A CBS domain-containing protein posed a mixed chemical problem for a 78-residue minibinder. The site combined a strand edge, whose backbone needed hydrogen-bond partners, with nonpolar side chains bordered by polar and acidic ones. Covering such a surface means displacing water without leaving polar groups stranded. All structures and outcomes here were computed, and the rankings reflect predicted interfaces rather than measured affinities.

The target sequence: MDTRIATTADGIMSRPVVTVPPGLEVGAIAGLIRKHRISGIPVVDPEDHVLGLISEYDLLAKTGGTAAEIMTTAVISVSPDTAISDVRQLLVSQHIGRLPVLSGGRLAGIISRGDLVALLATEWVCGVCGEPARGESPPASCPKCGGDTAGFTLQEQPPGP

The starting binder: MAEVTLKEKIDEDGRRYFRGTVEYDGETYEYEEEKLADIMIALVDLLKKLLPDKAVIITEIDKDGIIRPPLNPEYLLR

In the starting model, the binder's fourth strand paired with target T73, V75 and S77. Its first helix lay against target A74, I76, D86, L90 and Q94, and binder R16 formed a salt bridge with target D86. Each mutant carried substitutions in the binder and was compared with the template, the highest-ranking design up to that point.

## Mutant 1: A37Q and V56N

Together, A37Q and V56N were predicted to weaken binding. Helix residue A37 had rested against target L90 and Q94, while strand residue V56 had shared backbone hydrogen bonds with target T73 and V75. The mutant could not be placed reliably. Glutamine may have crowded the helix contact, and asparagine favors strands less than valine does, but the effects were not separated.

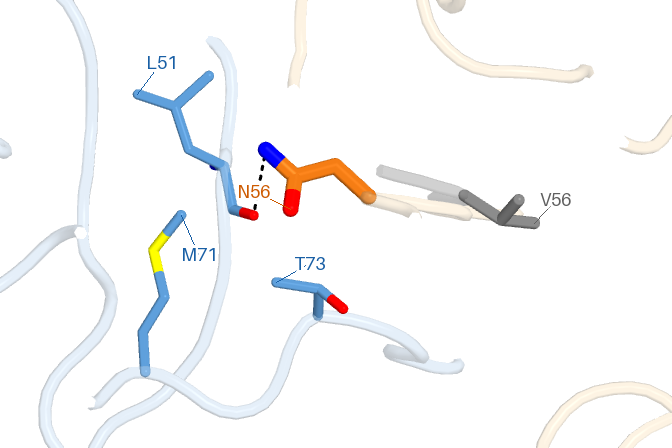
V56N near target L51, M71 and T73, with the old side chain gray, the new one orange and target residues blue. Here and below, any dashes link polar atoms that lie close in one sampled model; the text counts only contacts that most of the models share.

## Mutant 2: M40Y

The M40Y mutant ranked lower. From the helix, methionine had reached target I76 and L90, and with tyrosine the binding geometry became uncertain. A flexible nonpolar chain probably suited these residues better than a rigid ring bearing a hydroxyl.

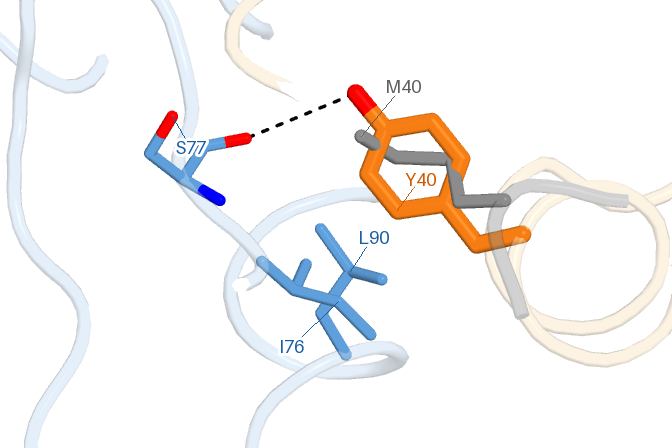
M40Y beside target I76, S77 and L90.

## Mutant 3: L36H

With L36H, computed binding went down. This helix leucine had leaned against target D86, and histidine yielded no dependable model of the complex. Despite the neighboring acid, the position may have needed nonpolar bulk.

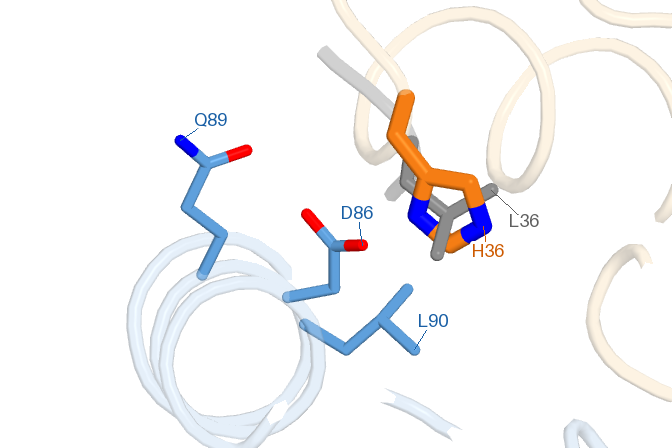
L36H with target D86, Q89 and L90.

## Mutant 4: E60L

E60L came out far ahead in the prediction and became the template. The glutamate, in the fourth strand, had only grazed target S77. Leucine shared backbone hydrogen bonds with target S77 and S79 and gained a backbone-mediated bond to T82. Binder L36 also reached target Q89 and L90, and binder I41 reached target H95, although the R16 salt bridge disappeared.

Any residue at this position has a backbone, so the side chain presumably acted indirectly. Removing a carboxylate, which is costly to bury and could repel target D86, may have let the strand settle closer and extend its pairing.

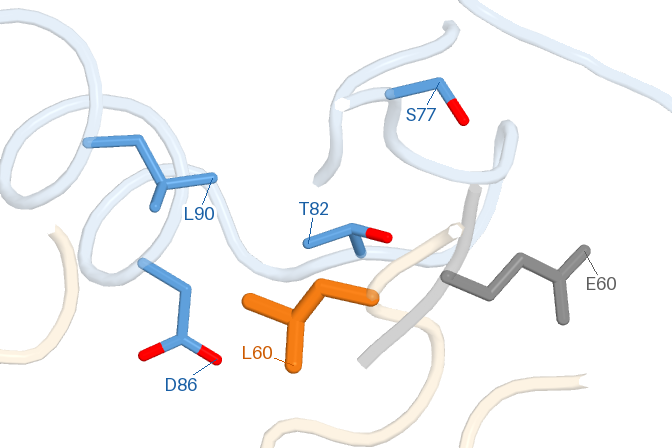
E60L near target S77, T82, D86 and L90, with the old binder superimposed on the new pose.

## Mutant 5: I41L and I57W

The combination of I41L and I57W ranked lower. On the helix, leucine kept the contacts with target H95 and I96 and added I76. On the strand, tryptophan spread beyond target V50 and V75 to L51, G52, S77, P100 and L102. However, binder I58 lost target I76, and binder I61 lost a backbone-mediated bond to target T82. The large ring may have displaced the strand, though neither substitution was tested alone.

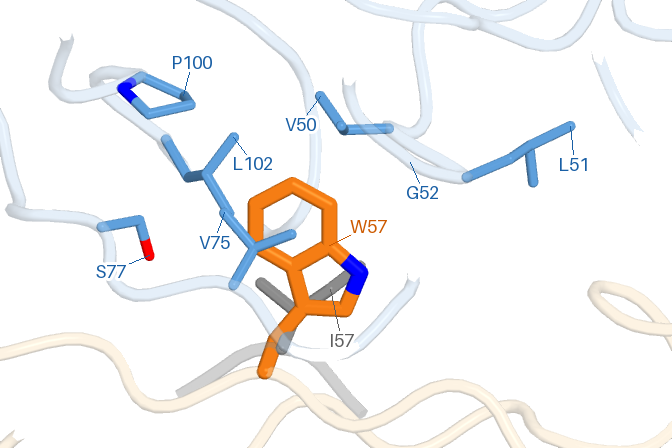
I57W among target V50, L51, G52, V75, S77, P100 and L102.

## Mutant 6: L60I and L76I

Pairing L60I with L76I was predicted to weaken binding greatly. Position 60 kept its strand pairing, but its additional hydrogen bond moved from target T82 to S79. Binder loop residue 76 shifted from target T73 to H49. The R16 salt bridge returned, while binder L36, I58 and I61 lost contacts with target Q89, I76 and T82, respectively. The interface seemed to have shifted, and this mutant alone could not show which substitution was responsible.

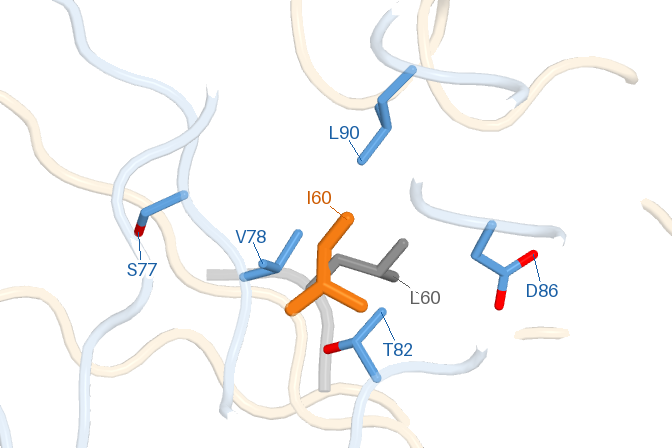
L60I with target S77, V78, T82, D86 and L90.

## Mutant 7: L36K

L36K came out behind in the prediction. Lysine formed a salt bridge with target D86 and a backbone-mediated hydrogen bond with Q89, but gave up leucine's packing against Q89 and L90. Some neighboring contacts formed and others broke, including that of binder I41 with target H95. An attractive charge pair apparently did not repay the lost nonpolar contact.

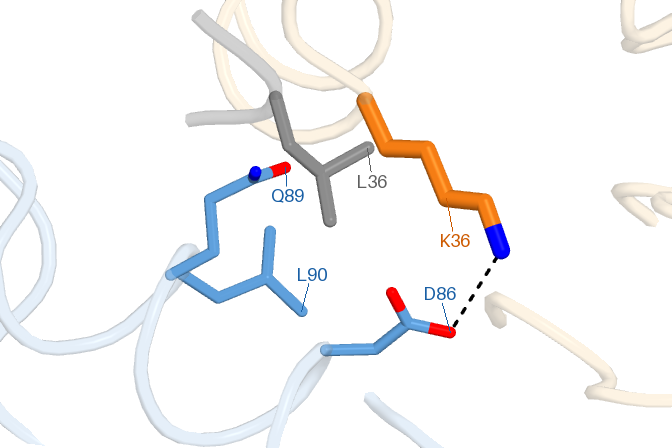
L36K facing target D86, Q89 and L90.

## Mutant 8: K63E

Computed binding fell sharply with K63E. The lysine, in a loop after the fourth strand, had made only marginal contact with target D86, yet the mutant had no trustworthy docked position. Charge acts at a distance, so repulsion from target D81 and D86 was a plausible cause.

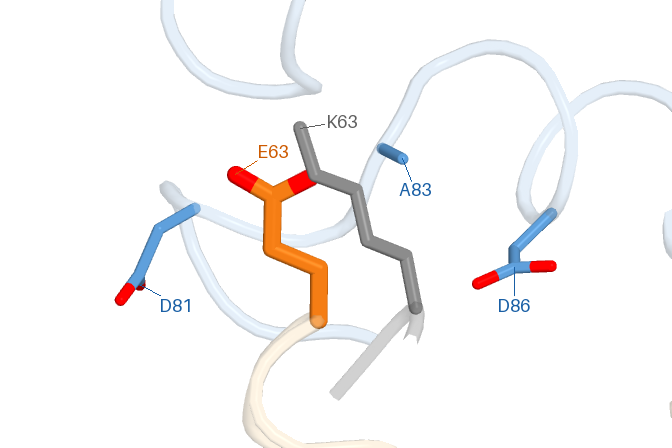
K63E near target D81, A83 and D86.

## Mutant 9: A55G

The A55G mutant ranked lower. Alanine, in the loop before the fourth strand, had brushed target L51 and T73. Glycine retained only the faint T73 contact, and binder I58 lost target I76. Deleting the methyl group probably removed a little packing and loosened the entry to the strand.

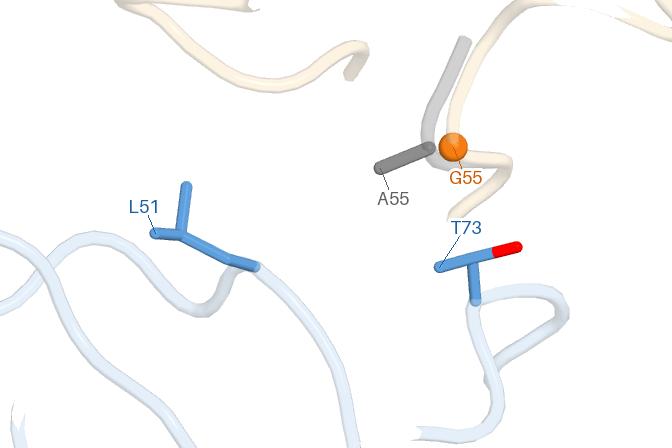
A55G beside target L51 and T73.

## Mutant 10: L36Q and R78H

L36Q with R78H ranked far lower. Glutamine stayed against target D86 but lost Q89 and L90, while binder T59 gained contact with target S77. The binder's terminal residue, 78, did not consistently touch the target in either form. Position 36 was the likelier cause, since histidine and lysine had also fallen behind there, but R78H could not be excluded.

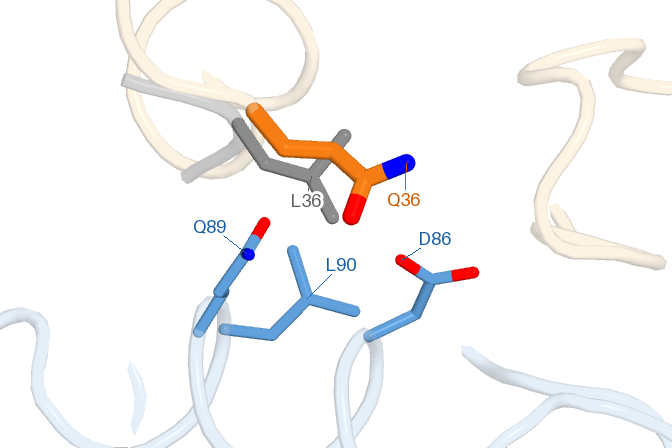
L36Q with target D86, Q89 and L90.

## Mutant 11: L60I

On its own, L60I was predicted to weaken binding substantially. Where leucine had hydrogen-bonded to target S77, S79 and T82, isoleucine left the placement of the binder unresolved. This substitution was thus enough for a large loss without L76I. Because the residues are isomers, shape probably mattered: isoleucine branches next to the backbone and may have obstructed the strand's approach.

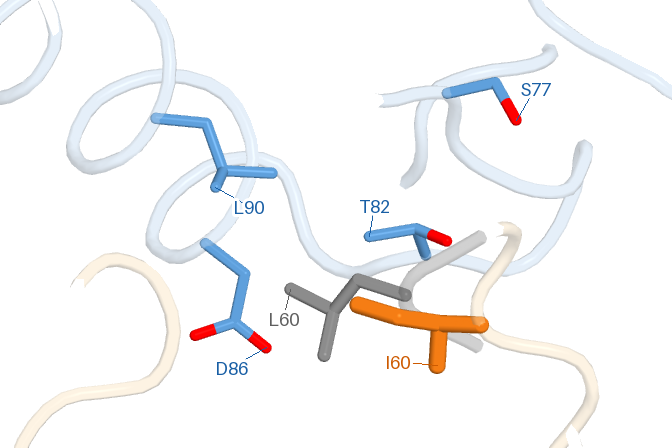
L60I near target S77, T82, D86 and L90.

## Mutant 12: A55I

With A55I, computed binding went up, and the mutant became the template. Alanine's glancing contacts with target L51 and T73 gave way to definite packing. Isoleucine appeared to fill space that alanine and glycine had left open.

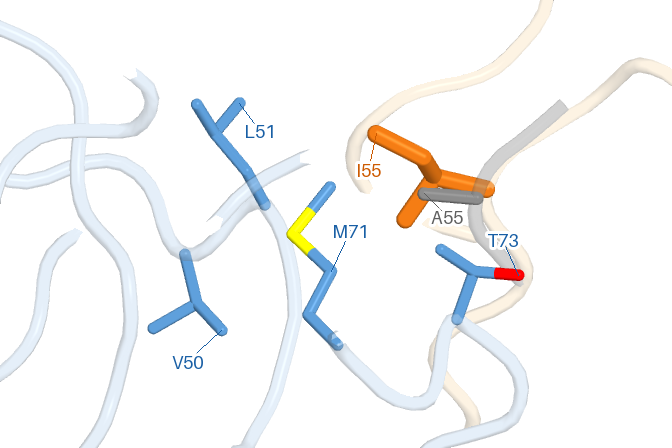
A55I among target V50, L51, M71 and T73.

## Mutant 13: I55F

I55F came out far behind in the prediction. Isoleucine had fitted against target L51 and T73, whereas phenylalanine gave no reliable arrangement of the complex. The series at this position suggested a limited space, suited to a medium aliphatic chain but too tight for an aromatic ring.

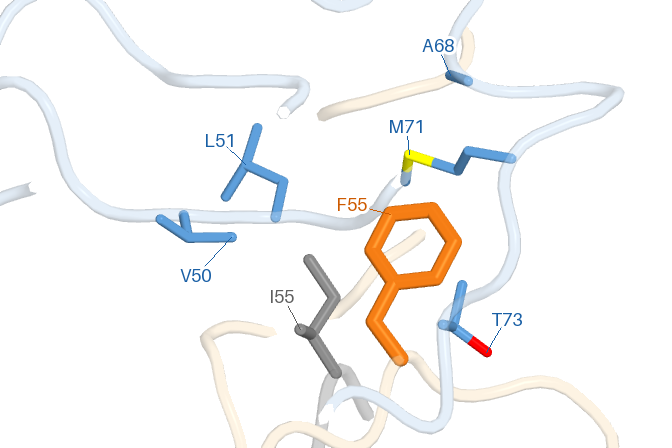
I55F with target V50, L51, A68, M71 and T73.

## Mutant 14: I58M

I58M was predicted to weaken binding. In the middle of the paired strand, methionine retained the backbone hydrogen bonds with target V75 and S77, so the contacts did not explain the decline. Isoleucine's stronger preference for strands may have mattered.

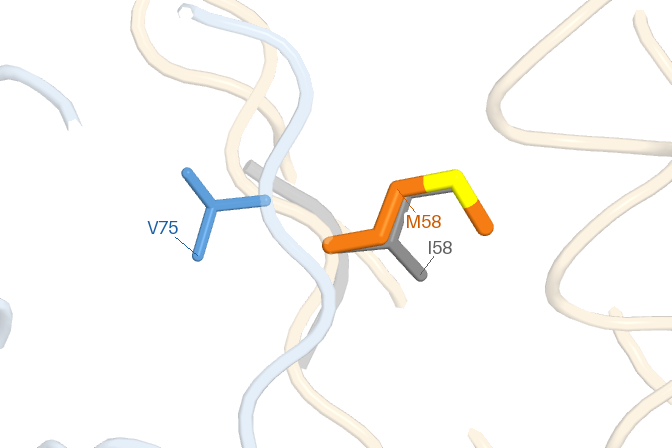
I58M opposite target V75.

## Mutant 15: I58A

The I58A mutant ranked lower. The same bonds to target V75 and S77 survived, again leaving no clear cause. Alanine and methionine differ in size but both lack a branch next to the backbone, which suggested that this branch helped hold the strand in shape.

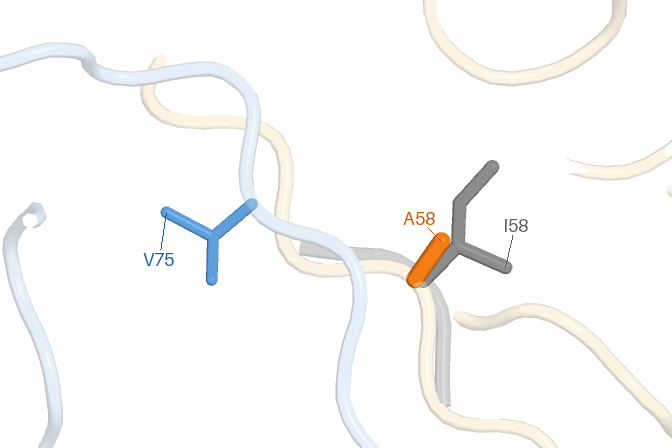
I58A opposite target V75.

## Mutant 16: E8R and D62P

E8R and D62P together were predicted to strengthen binding, and both entered the template. In the first strand, E8 had lacked a persistent partner, whereas arginine formed a salt bridge with target D86. At the end of the fourth strand, D62 had skimmed target D86, whereas proline nestled against target D81 and T82. Both substitutions removed negative charge facing an acidic region, and proline may also have stiffened the backbone. Their separate contributions remained unknown.

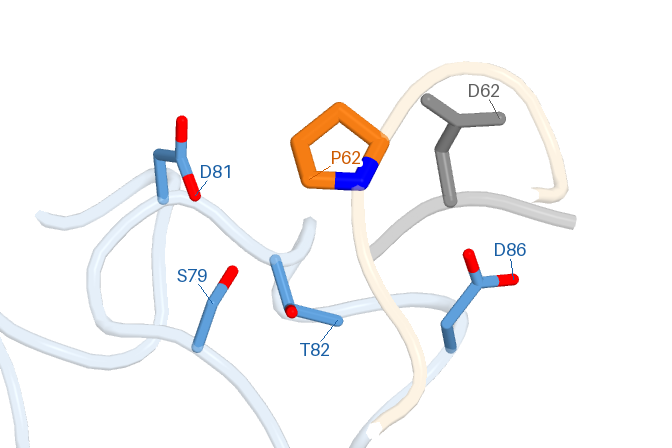
D62P near target S79, D81, T82 and D86.

## Mutant 17: I61T

I61T left computed binding essentially unchanged, and the template was kept. Both side chains made only light contact with target S79 and T82. This strand position seemed tolerant of polarity, at least when the branched shape was preserved.

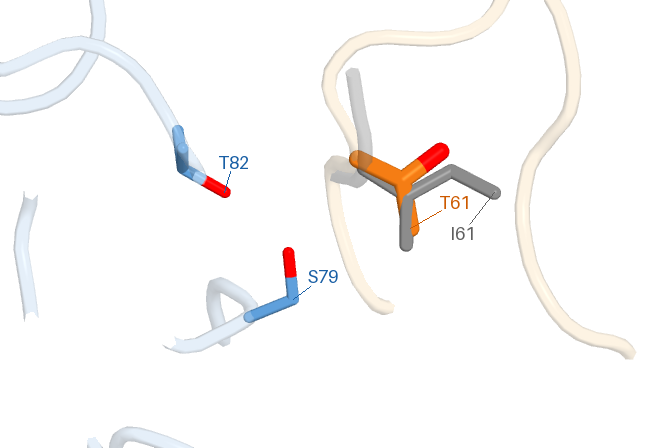
I61T beside target S79 and T82.

## Mutant 18: F18Y

The F18Y mutant ranked about level with the template and was not carried forward. In the second strand, tyrosine turned a slight contact with target Q89 into a hydrogen bond, while binder Y75 lost contact with target L51. These effects may have cancelled, or the new bond may merely have replaced one to water.

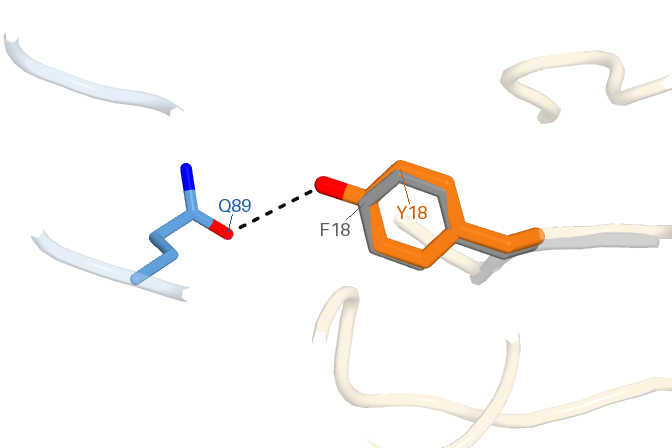
F18Y with target Q89.

## Mutant 19: K48P and L76F

With K48P and L76F, computed binding went down. Proline remained against target A74 but lost lysine's hydrogen bond to target T73. Binder residue 76 went from brushing target M71 to having no lasting contact. The missing bond and proline's tendency to distort helices were plausible causes, although L76F may have contributed.

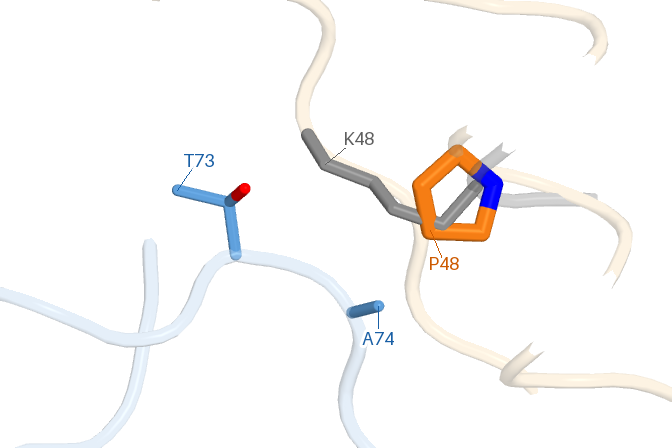
K48P next to target T73 and A74.

## The final design

The best design overall was mutant 16, which carried E8R, A55I, E60L and D62P. It ranked far above the starting binder, and its interface was predicted with confidence.

The final sequence: MAEVTLKRKIDEDGRRYFRGTVEYDGETYEYEEEKLADIMIALVDLLKKLLPDKIVIITLIPKDGIIRPPLNPEYLLR

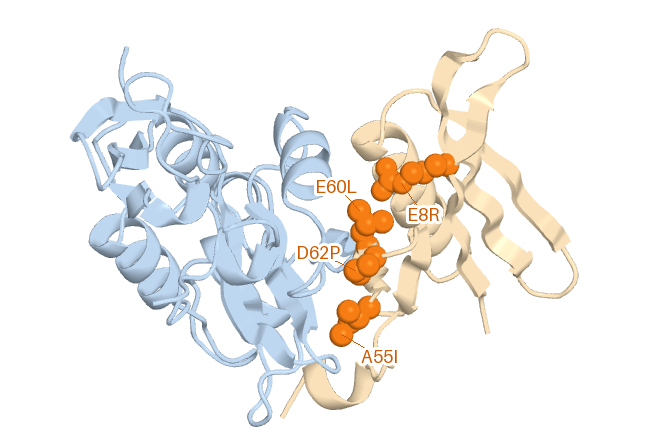
The final complex, with the target pale blue, the binder pale orange and side chains that differ from the start as orange spheres.

## What the predictions favored

The predictions favored a binder strand paired with target T73, V75, S77 and S79 through binder V56, I58 and L60. Side-chain shape mattered along this strand: position 58 preferred isoleucine to methionine or alanine, while position 60, against target T82 and D86, strongly preferred leucine to glutamate or isoleucine. Position 55 did best with a medium aliphatic chain against target L51 and T73, and binder I57 covered target V50 and V75.

On the helix, the favored design placed nonpolar L36, A37, M40, I41 and V44 over target A74, I76, L90, H95 and I96, with binder K48 hydrogen-bonded to target T73. Near target D81 and D86, the predictions favored keeping binder K63 and, as a pair, introducing R8 and P62.

They disfavored acidic residues at binder positions 60 and 63, polar or charged residues at 36, aromatic rings at 40 and 55, and glycine at 55. An added salt bridge, hydrogen bond or larger contact surface did not by itself ensure stronger predicted binding.